The starting design is a 124-residue nanobody, modelled against DNA-damage-inducible protein I from Enterobacterales.

Target sequence: MHVEVTINKSKKLPKGAVPALAVELDKRLKYRWPDIKTNVKLASSDGLSIRGGTSDDREIIEEILQEIWESADDWFQP

Starting nanobody: EVQLLESGGGLVQPGGSLRLSCAASGFTFSKYWMSWVRQAPGKGPEWVSGISHKGGLPYYARSVEGRFTISRDNSKNTLYLQMNSLRAEDTAVYYCAKERPGYHPFGLESIDHRGQGTLVTVSS

Co-folded model of the target and the binder:
Amino acid sequence: MHVEVTINKSKKLPKGAVPALAVELDKRLKYRWPDIKTNVKLASSDGLSIRGGTSDDREIIEEILQEIWESADDWFQP
Amino acid sequence: EVQLLESGGGLVQPGGSLRLSCAASGFTFSKYWMSWVRQAPGKGPEWVSGISHKGGLPYYARSVEGRFTISRDNSKNTLYLQMNSLRAEDTAVYYCAKERPGYHPFGLESIDHRGQGTLVTVSS
């Protein structure tokens, strides 16, 4: 299963935030799916792309990503 | 009931500064990402800036990056926008906005409530 999170290039995040998000995403998703491939990149739109897995897998990944963003102050320290 | 009340708008010359405030009530302020949205006369809404629930991850539209600073004080349930180096194109009604919980807390699509706005006019 491959998961890609895209962040709109038009949004300026603090230095280090994209790499930190990538680390946190990979860590949390690999805990549940050890063989998962993850990526975070800048693009022309915000998005979540999942290849493989089920609709139930997508729902869980969306919940995990929501939790990642809700805890941003814990995993990102400027 | 969610209530957001913006203040601090006014008339300012190009190159000037203003600080906007937003008083929040009716929800647990510290549990939500917050943002600023603006709408220039005759234009559609434009997302300006957002901030994580404890303030550690501010982010900006590229058009305002380096000039605007978003902040929050969770003990006062207040969101702020410091606007420096103002330009005529910054003229707009500025709205405080609460973001819905979601896997993508960015931009106009993530906003579930906004206030009535405060007018900022940048003119010589």

Numbering is sequential along each chain, not by an antibody scheme. The binder's W33 (CDR1) and its P105 and F106 (CDR3) gather around W69 on a target helix. CDR2 hydrogen-bonds to target D73 and rests against target L13, P14 and F76, while the framework meets the target's K9 to K12 stretch. All binding verdicts come from a computed assessment of predicted structures, with nothing measured.

Each round mutates the best design so far, called the reference.

## Round 1: positions 33 and 106

W to L at position 33, with F to V at position 106, is predicted to weaken binding greatly. Both original rings lie against target W69; binder W33 also hydrogen-bonds to its backbone, and binder F106 touches target K11. The variant cannot be placed reliably. Smaller side chains may leave W69 poorly covered, but neither mutation is tested alone.

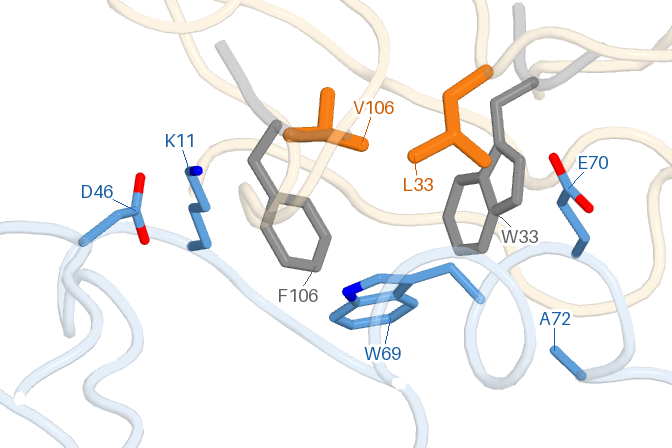
W to L at position 33 and F to V at position 106 near target K11 and W69, with old side chains gray, new ones orange and target residues blue. These views use one predicted model apiece and draw its polar contacts as dashes; some don't hold up in repeat predictions, and the text doesn't count them.

## Round 2: position 54

K to N at position 54 gives a much poorer predicted binder. This CDR2 lysine leans on target D73 and hydrogen-bonds to it through the backbone. Asparagine could in principle keep that bond, so the lost positive charge may matter, although there is no dependable model to check.

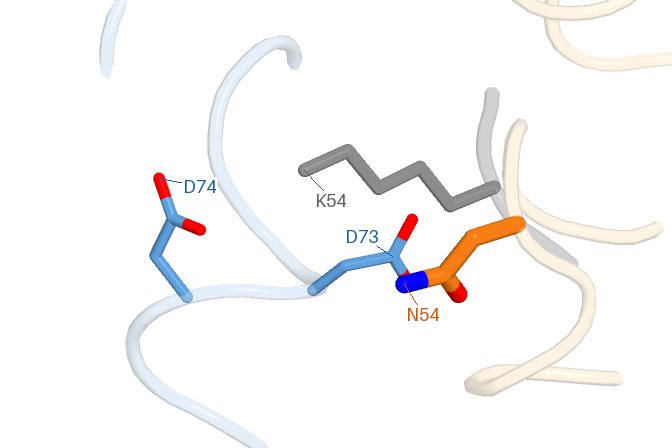
K to N at position 54, beside target D73 and D74.

## Round 3: positions 54 and 57

Pairing K to H at position 54 with L to W at position 57 sharply weakens predicted binding. In the reference, the lysine meets target D73 and the leucine meets target L13, P14 and F76. The variant's placement is uncertain; lost charge, added bulk or both could be responsible.

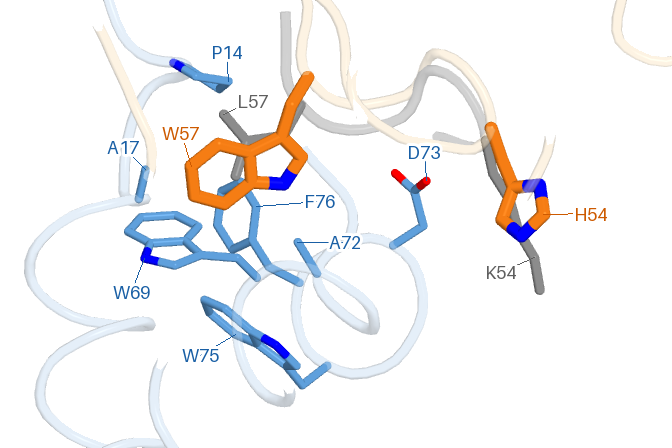
K to H at position 54 and L to W at position 57, with target P14, D73 and F76.

## Round 4: position 102

With G to E at position 102, the nanobody is a far poorer predicted binder. This CDR3 glycine only grazes target Q66, and no convincing complex emerges with glutamate. The loop may need glycine's flexibility, or the new charge may repel target E62.

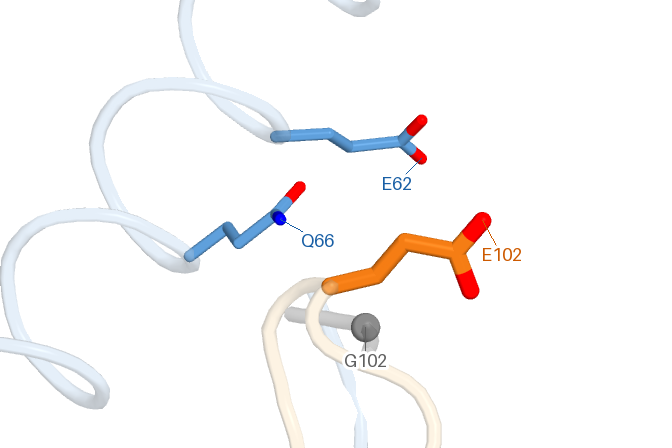
G to E at position 102, near target E62 and Q66.

## Round 5: position 59

Y to N at position 59 is predicted to weaken binding severely. The CDR2 tyrosine lies against target K11 and L13. The variant has no trustworthy pose, but a short polar side chain plausibly cannot replace a ring against those hydrocarbon surfaces.

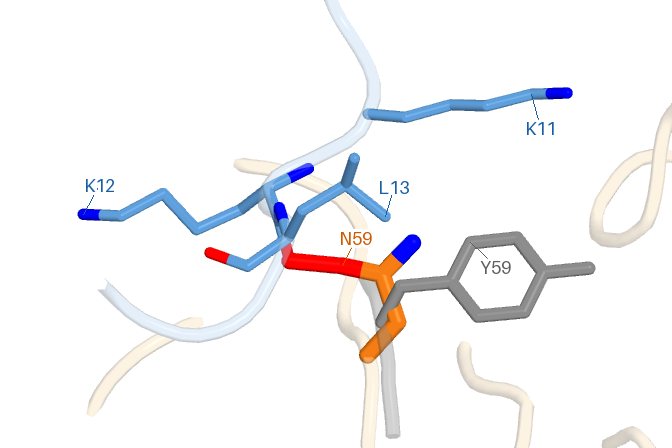
Y to N at position 59, with target K11, K12 and L13.

## Round 6: position 57

L to F at position 57 is predicted to strengthen binding greatly, and the variant becomes the reference. Phenylalanine keeps leucine's contacts with target L13, P14 and F76 and also reaches A17, W69 and A72. The flat, nonpolar ring seems to fill a hydrophobic hollow more completely, outweighing binder Y59's lost contact with target L13.

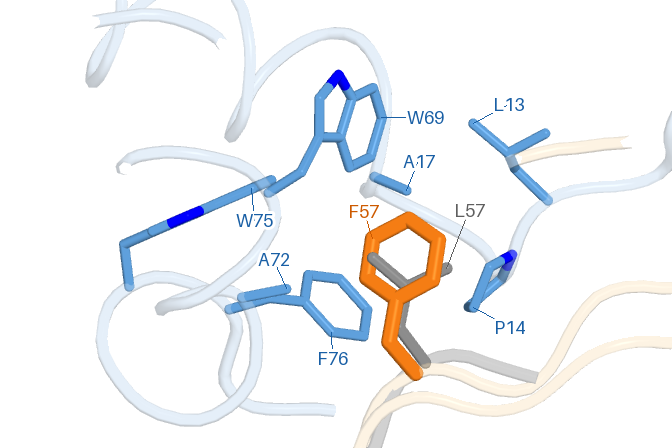
L to F at position 57, among target L13, P14, A17, W69, A72 and F76.

## Round 7: position 107

G to S at position 107 makes a poorer predicted binder. Either residue at this CDR3 site only brushes target K11. Binder E109 is no longer close to the like charge of target D46, which ought to help, so the contacts do not explain the result.

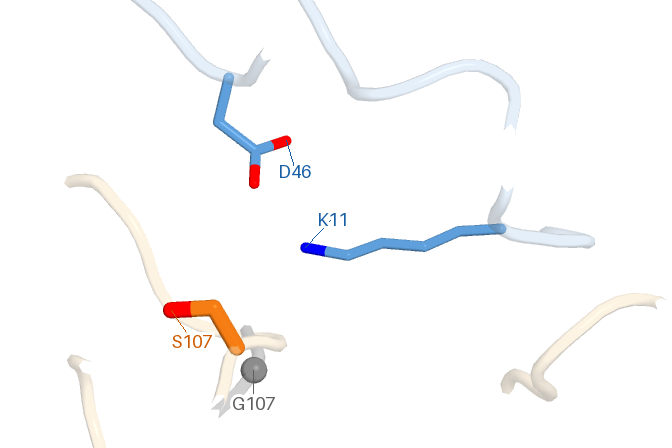
G to S at position 107, near target K11 and D46.

## Round 8: position 103

Y to L at position 103 leaves predicted binding about the same, and the reference stays. In CDR3, leucine keeps contact with target E62 and L65 and the backbone hydrogen bond to target W69. It loses target L48 and a hydrogen bond to E62, but picks up Q66. With neighbouring contacts also shifting, gains and losses appear to cancel.

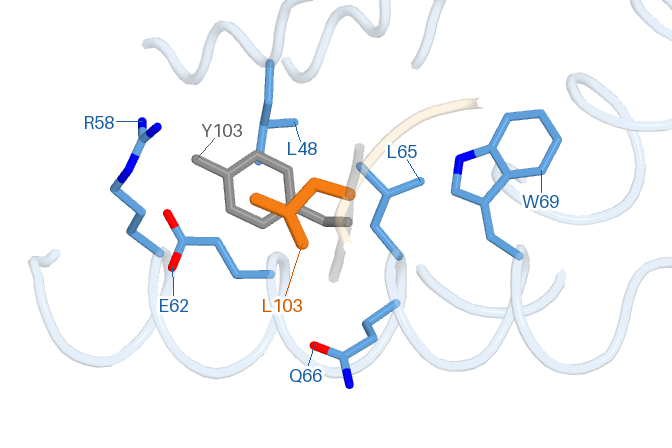
Y to L at position 103, with target L48, E62, L65, Q66 and W69.

## Round 9: position 57

Predicted binding weakens drastically with F to K at position 57. The ring sits among nonpolar target residues, including P14, A17 and F76, whereas the lysine variant finds no reliable fit. Burying a charge there without a partner is probably costly.

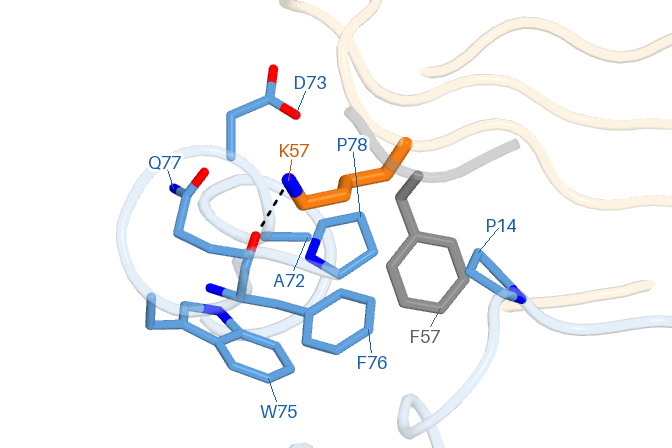
F to K at position 57, near target P14, A72, D73 and F76.

## Round 10: position 53

H to L at position 53 yields a better predicted binder and is carried forward. Histidine's hydrogen bond to the backbone of target E70 gives way to one from leucine's backbone to target D73, and binder Y59 gains contact with target K11. The benefit may lie in how CDR2 settles as a whole.

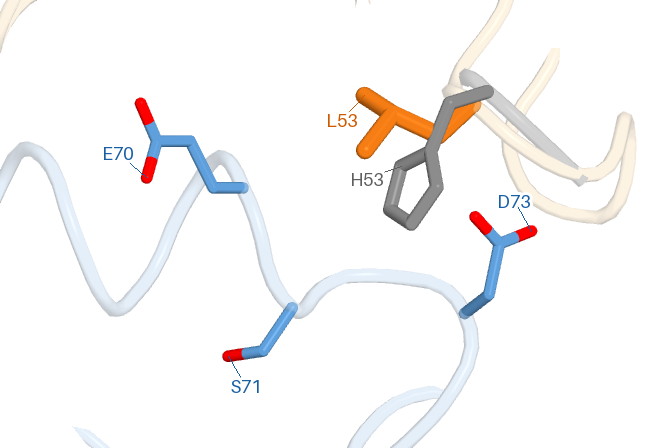
H to L at position 53, beside target E70, S71 and D73.

## Round 11: positions 56 and 103

Together, G to W at position 56 and Y to A at position 103 are predicted to weaken binding. Tryptophan keeps glycine's backbone hydrogen bond to target D73 and adds packing against D73 and P78. Alanine still touches target E62 and L65 and makes a backbone bond to W69, but misses L48. Either strain in CDR2 or thinner CDR3 packing could explain the loss.

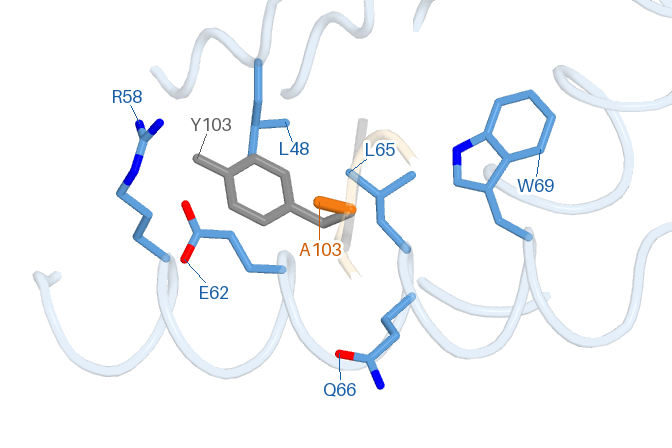
Y to A at position 103, with target L48, E62, L65 and W69.

## Round 12: position 53

L to M at position 53 makes no appreciable difference to predicted binding, so leucine remains. A backbone hydrogen bond to target D73 is exchanged for packing against target E70. Either nonpolar side chain seems acceptable here.

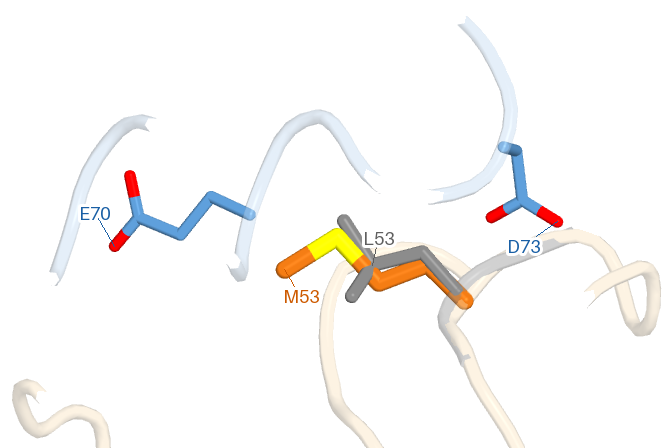
L to M at position 53, beside target E70 and D73.

## Round 13: positions 99 and 101

E to L at position 99, with P to R at position 101, is predicted to strengthen binding, and both CDR3 mutations enter the reference. Where proline only skims target Q66 and E70, arginine forms a salt bridge with E70. Binder F106 gains target I7 and D46, although binder F57 loses target L13 and binder E109 again approaches target D46. The salt bridge is the visible explanation, but position 99, with no steady target contact before or after, may help through loop shape or charge.

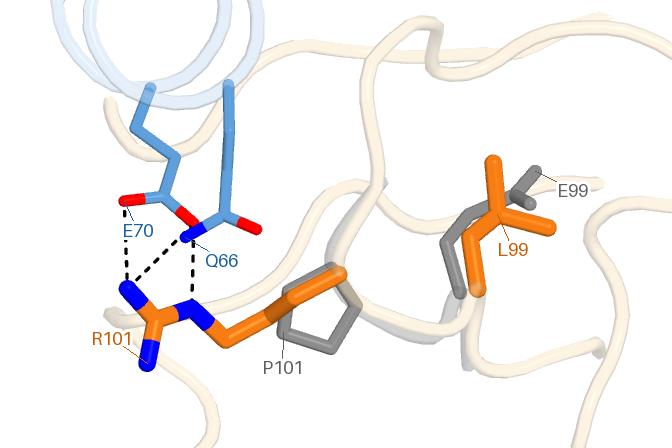
E to L at position 99 and P to R at position 101, with target Q66 and E70.

## Round 14: positions 101 and 106

R to I at position 101 plus F to Y at position 106 produces a much poorer predicted binder. Isoleucine touches target E70 but cannot form the salt bridge. Tyrosine retains target K11, D46 and W69 while losing I7. The missing charge pair and the added hydroxyl are both candidates, and this round cannot separate them.

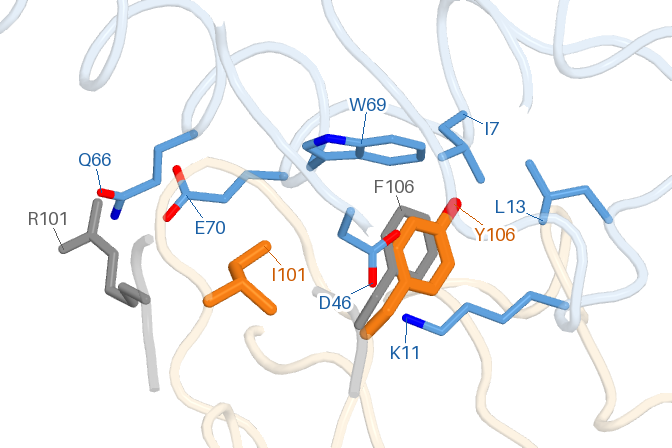
R to I at position 101 and F to Y at position 106, with target I7, K11, D46, W69 and E70.

## Round 15: position 57

F to Y at position 57 is predicted to weaken binding greatly. Tyrosine keeps phenylalanine's contacts with target P14, A17, W69, A72, W75 and F76 and adds L13, while binder H104 loses target D46. These shifts hardly account for so large an effect. Possibly the hydroxyl must shed its water without finding a hydrogen-bond partner in the hollow.

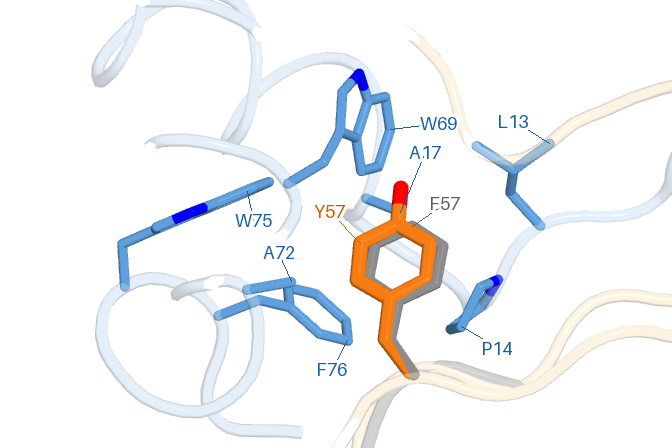
F to Y at position 57, among target L13, P14, A17, W69, W75 and F76.

## Round 16: position 55

G to R at position 55 leaves a far poorer predicted binder. Glycine's backbone hydrogen-bonds to target D73, and the variant cannot be positioned with confidence. Although a positive charge looks attractive beside an aspartate, this CDR2 turn may require a backbone shape that glycine adopts most easily.

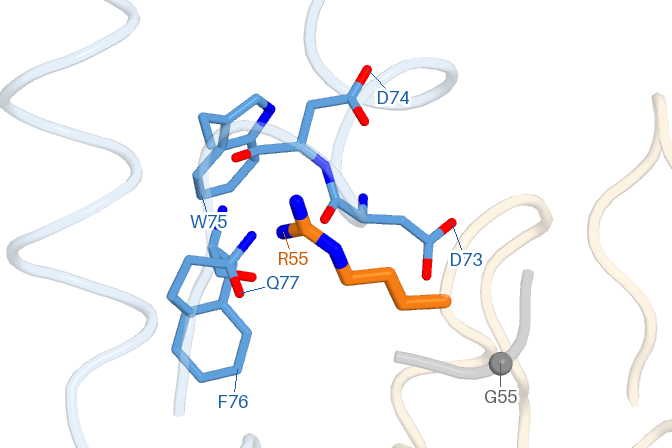
G to R at position 55, with the variant laid onto the reference's pose near target D73, D74 and F76.

## Round 17: position 102

G to L at position 102 weakens predicted binding. Like glycine, leucine scarcely reaches target Q66, and binder H104 loses its contact with target D46. Since glutamate also fares badly here, charge cannot be the whole story; a need for glycine in the loop would fit both results.

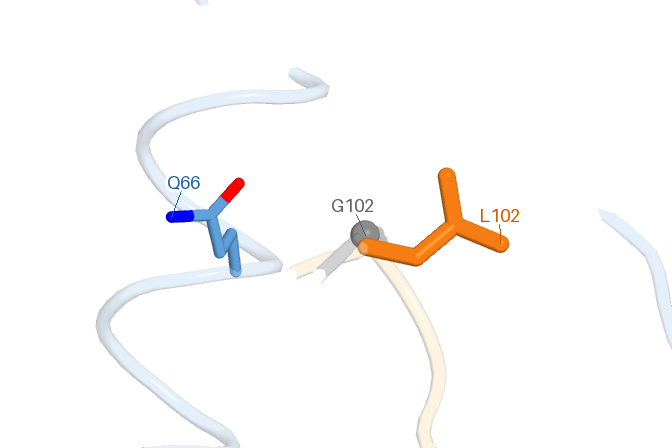
G to L at position 102, near target Q66.

## The resulting design and what the target favors

The best design carries H to L at position 53, L to F at position 57, E to L at position 99 and P to R at position 101. It is a far better predicted binder than the start, with a confidently modelled interface.

Final nanobody: EVQLLESGGGLVQPGGSLRLSCAASGFTFSKYWMSWVRQAPGKGPEWVSGISLKGGFPYYARSVEGRFTISRDNSKNTLYLQMNSLRAEDTAVYYCAKLRRGYHPFGLESIDHRGQGTLVTVSS

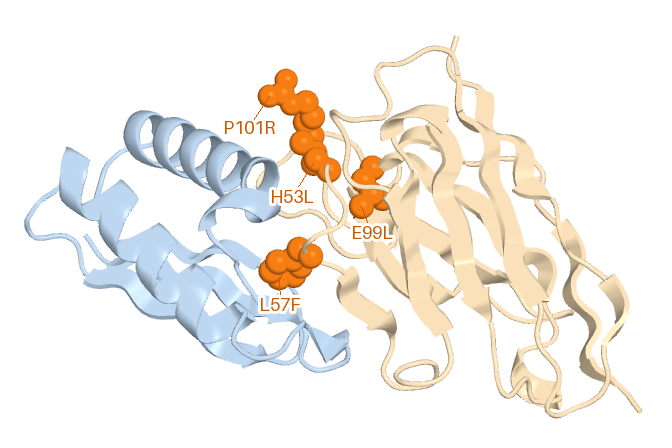
The final complex, with the target pale blue, the binder pale orange and side chains that differ from the start as orange spheres.

The predictions most clearly favor phenylalanine at binder position 57, in the hollow lined by target P14, A17, W69, A72, W75 and F76. Leucine reaches less of it, and lysine and tyrosine do much worse than phenylalanine. They also favor keeping the binder's Y59 against target K11 and L13, and its aromatic W33 and F106 around target W69, though those two are changed only in double mutants.

Along the target's acidic helical face, the predictions favor lysine at binder position 54 beside target D73, and arginine at 101 facing target E70, the latter introduced together with leucine at 99. Binder position 53 accepts leucine or methionine, and 103 accepts tyrosine or leucine. The framework's backbone bonds to target S10 and K12 persist but go untested.

The changes to avoid, by these predictions, are putting a charge or hydroxyl into the hollow, shrinking the rings at binder positions 33, 59 and 106, and replacing the binder's loop glycines at 55, 102 and 107, and possibly 56. Even a glycine that hardly meets the target may hold its neighbours where they need to be.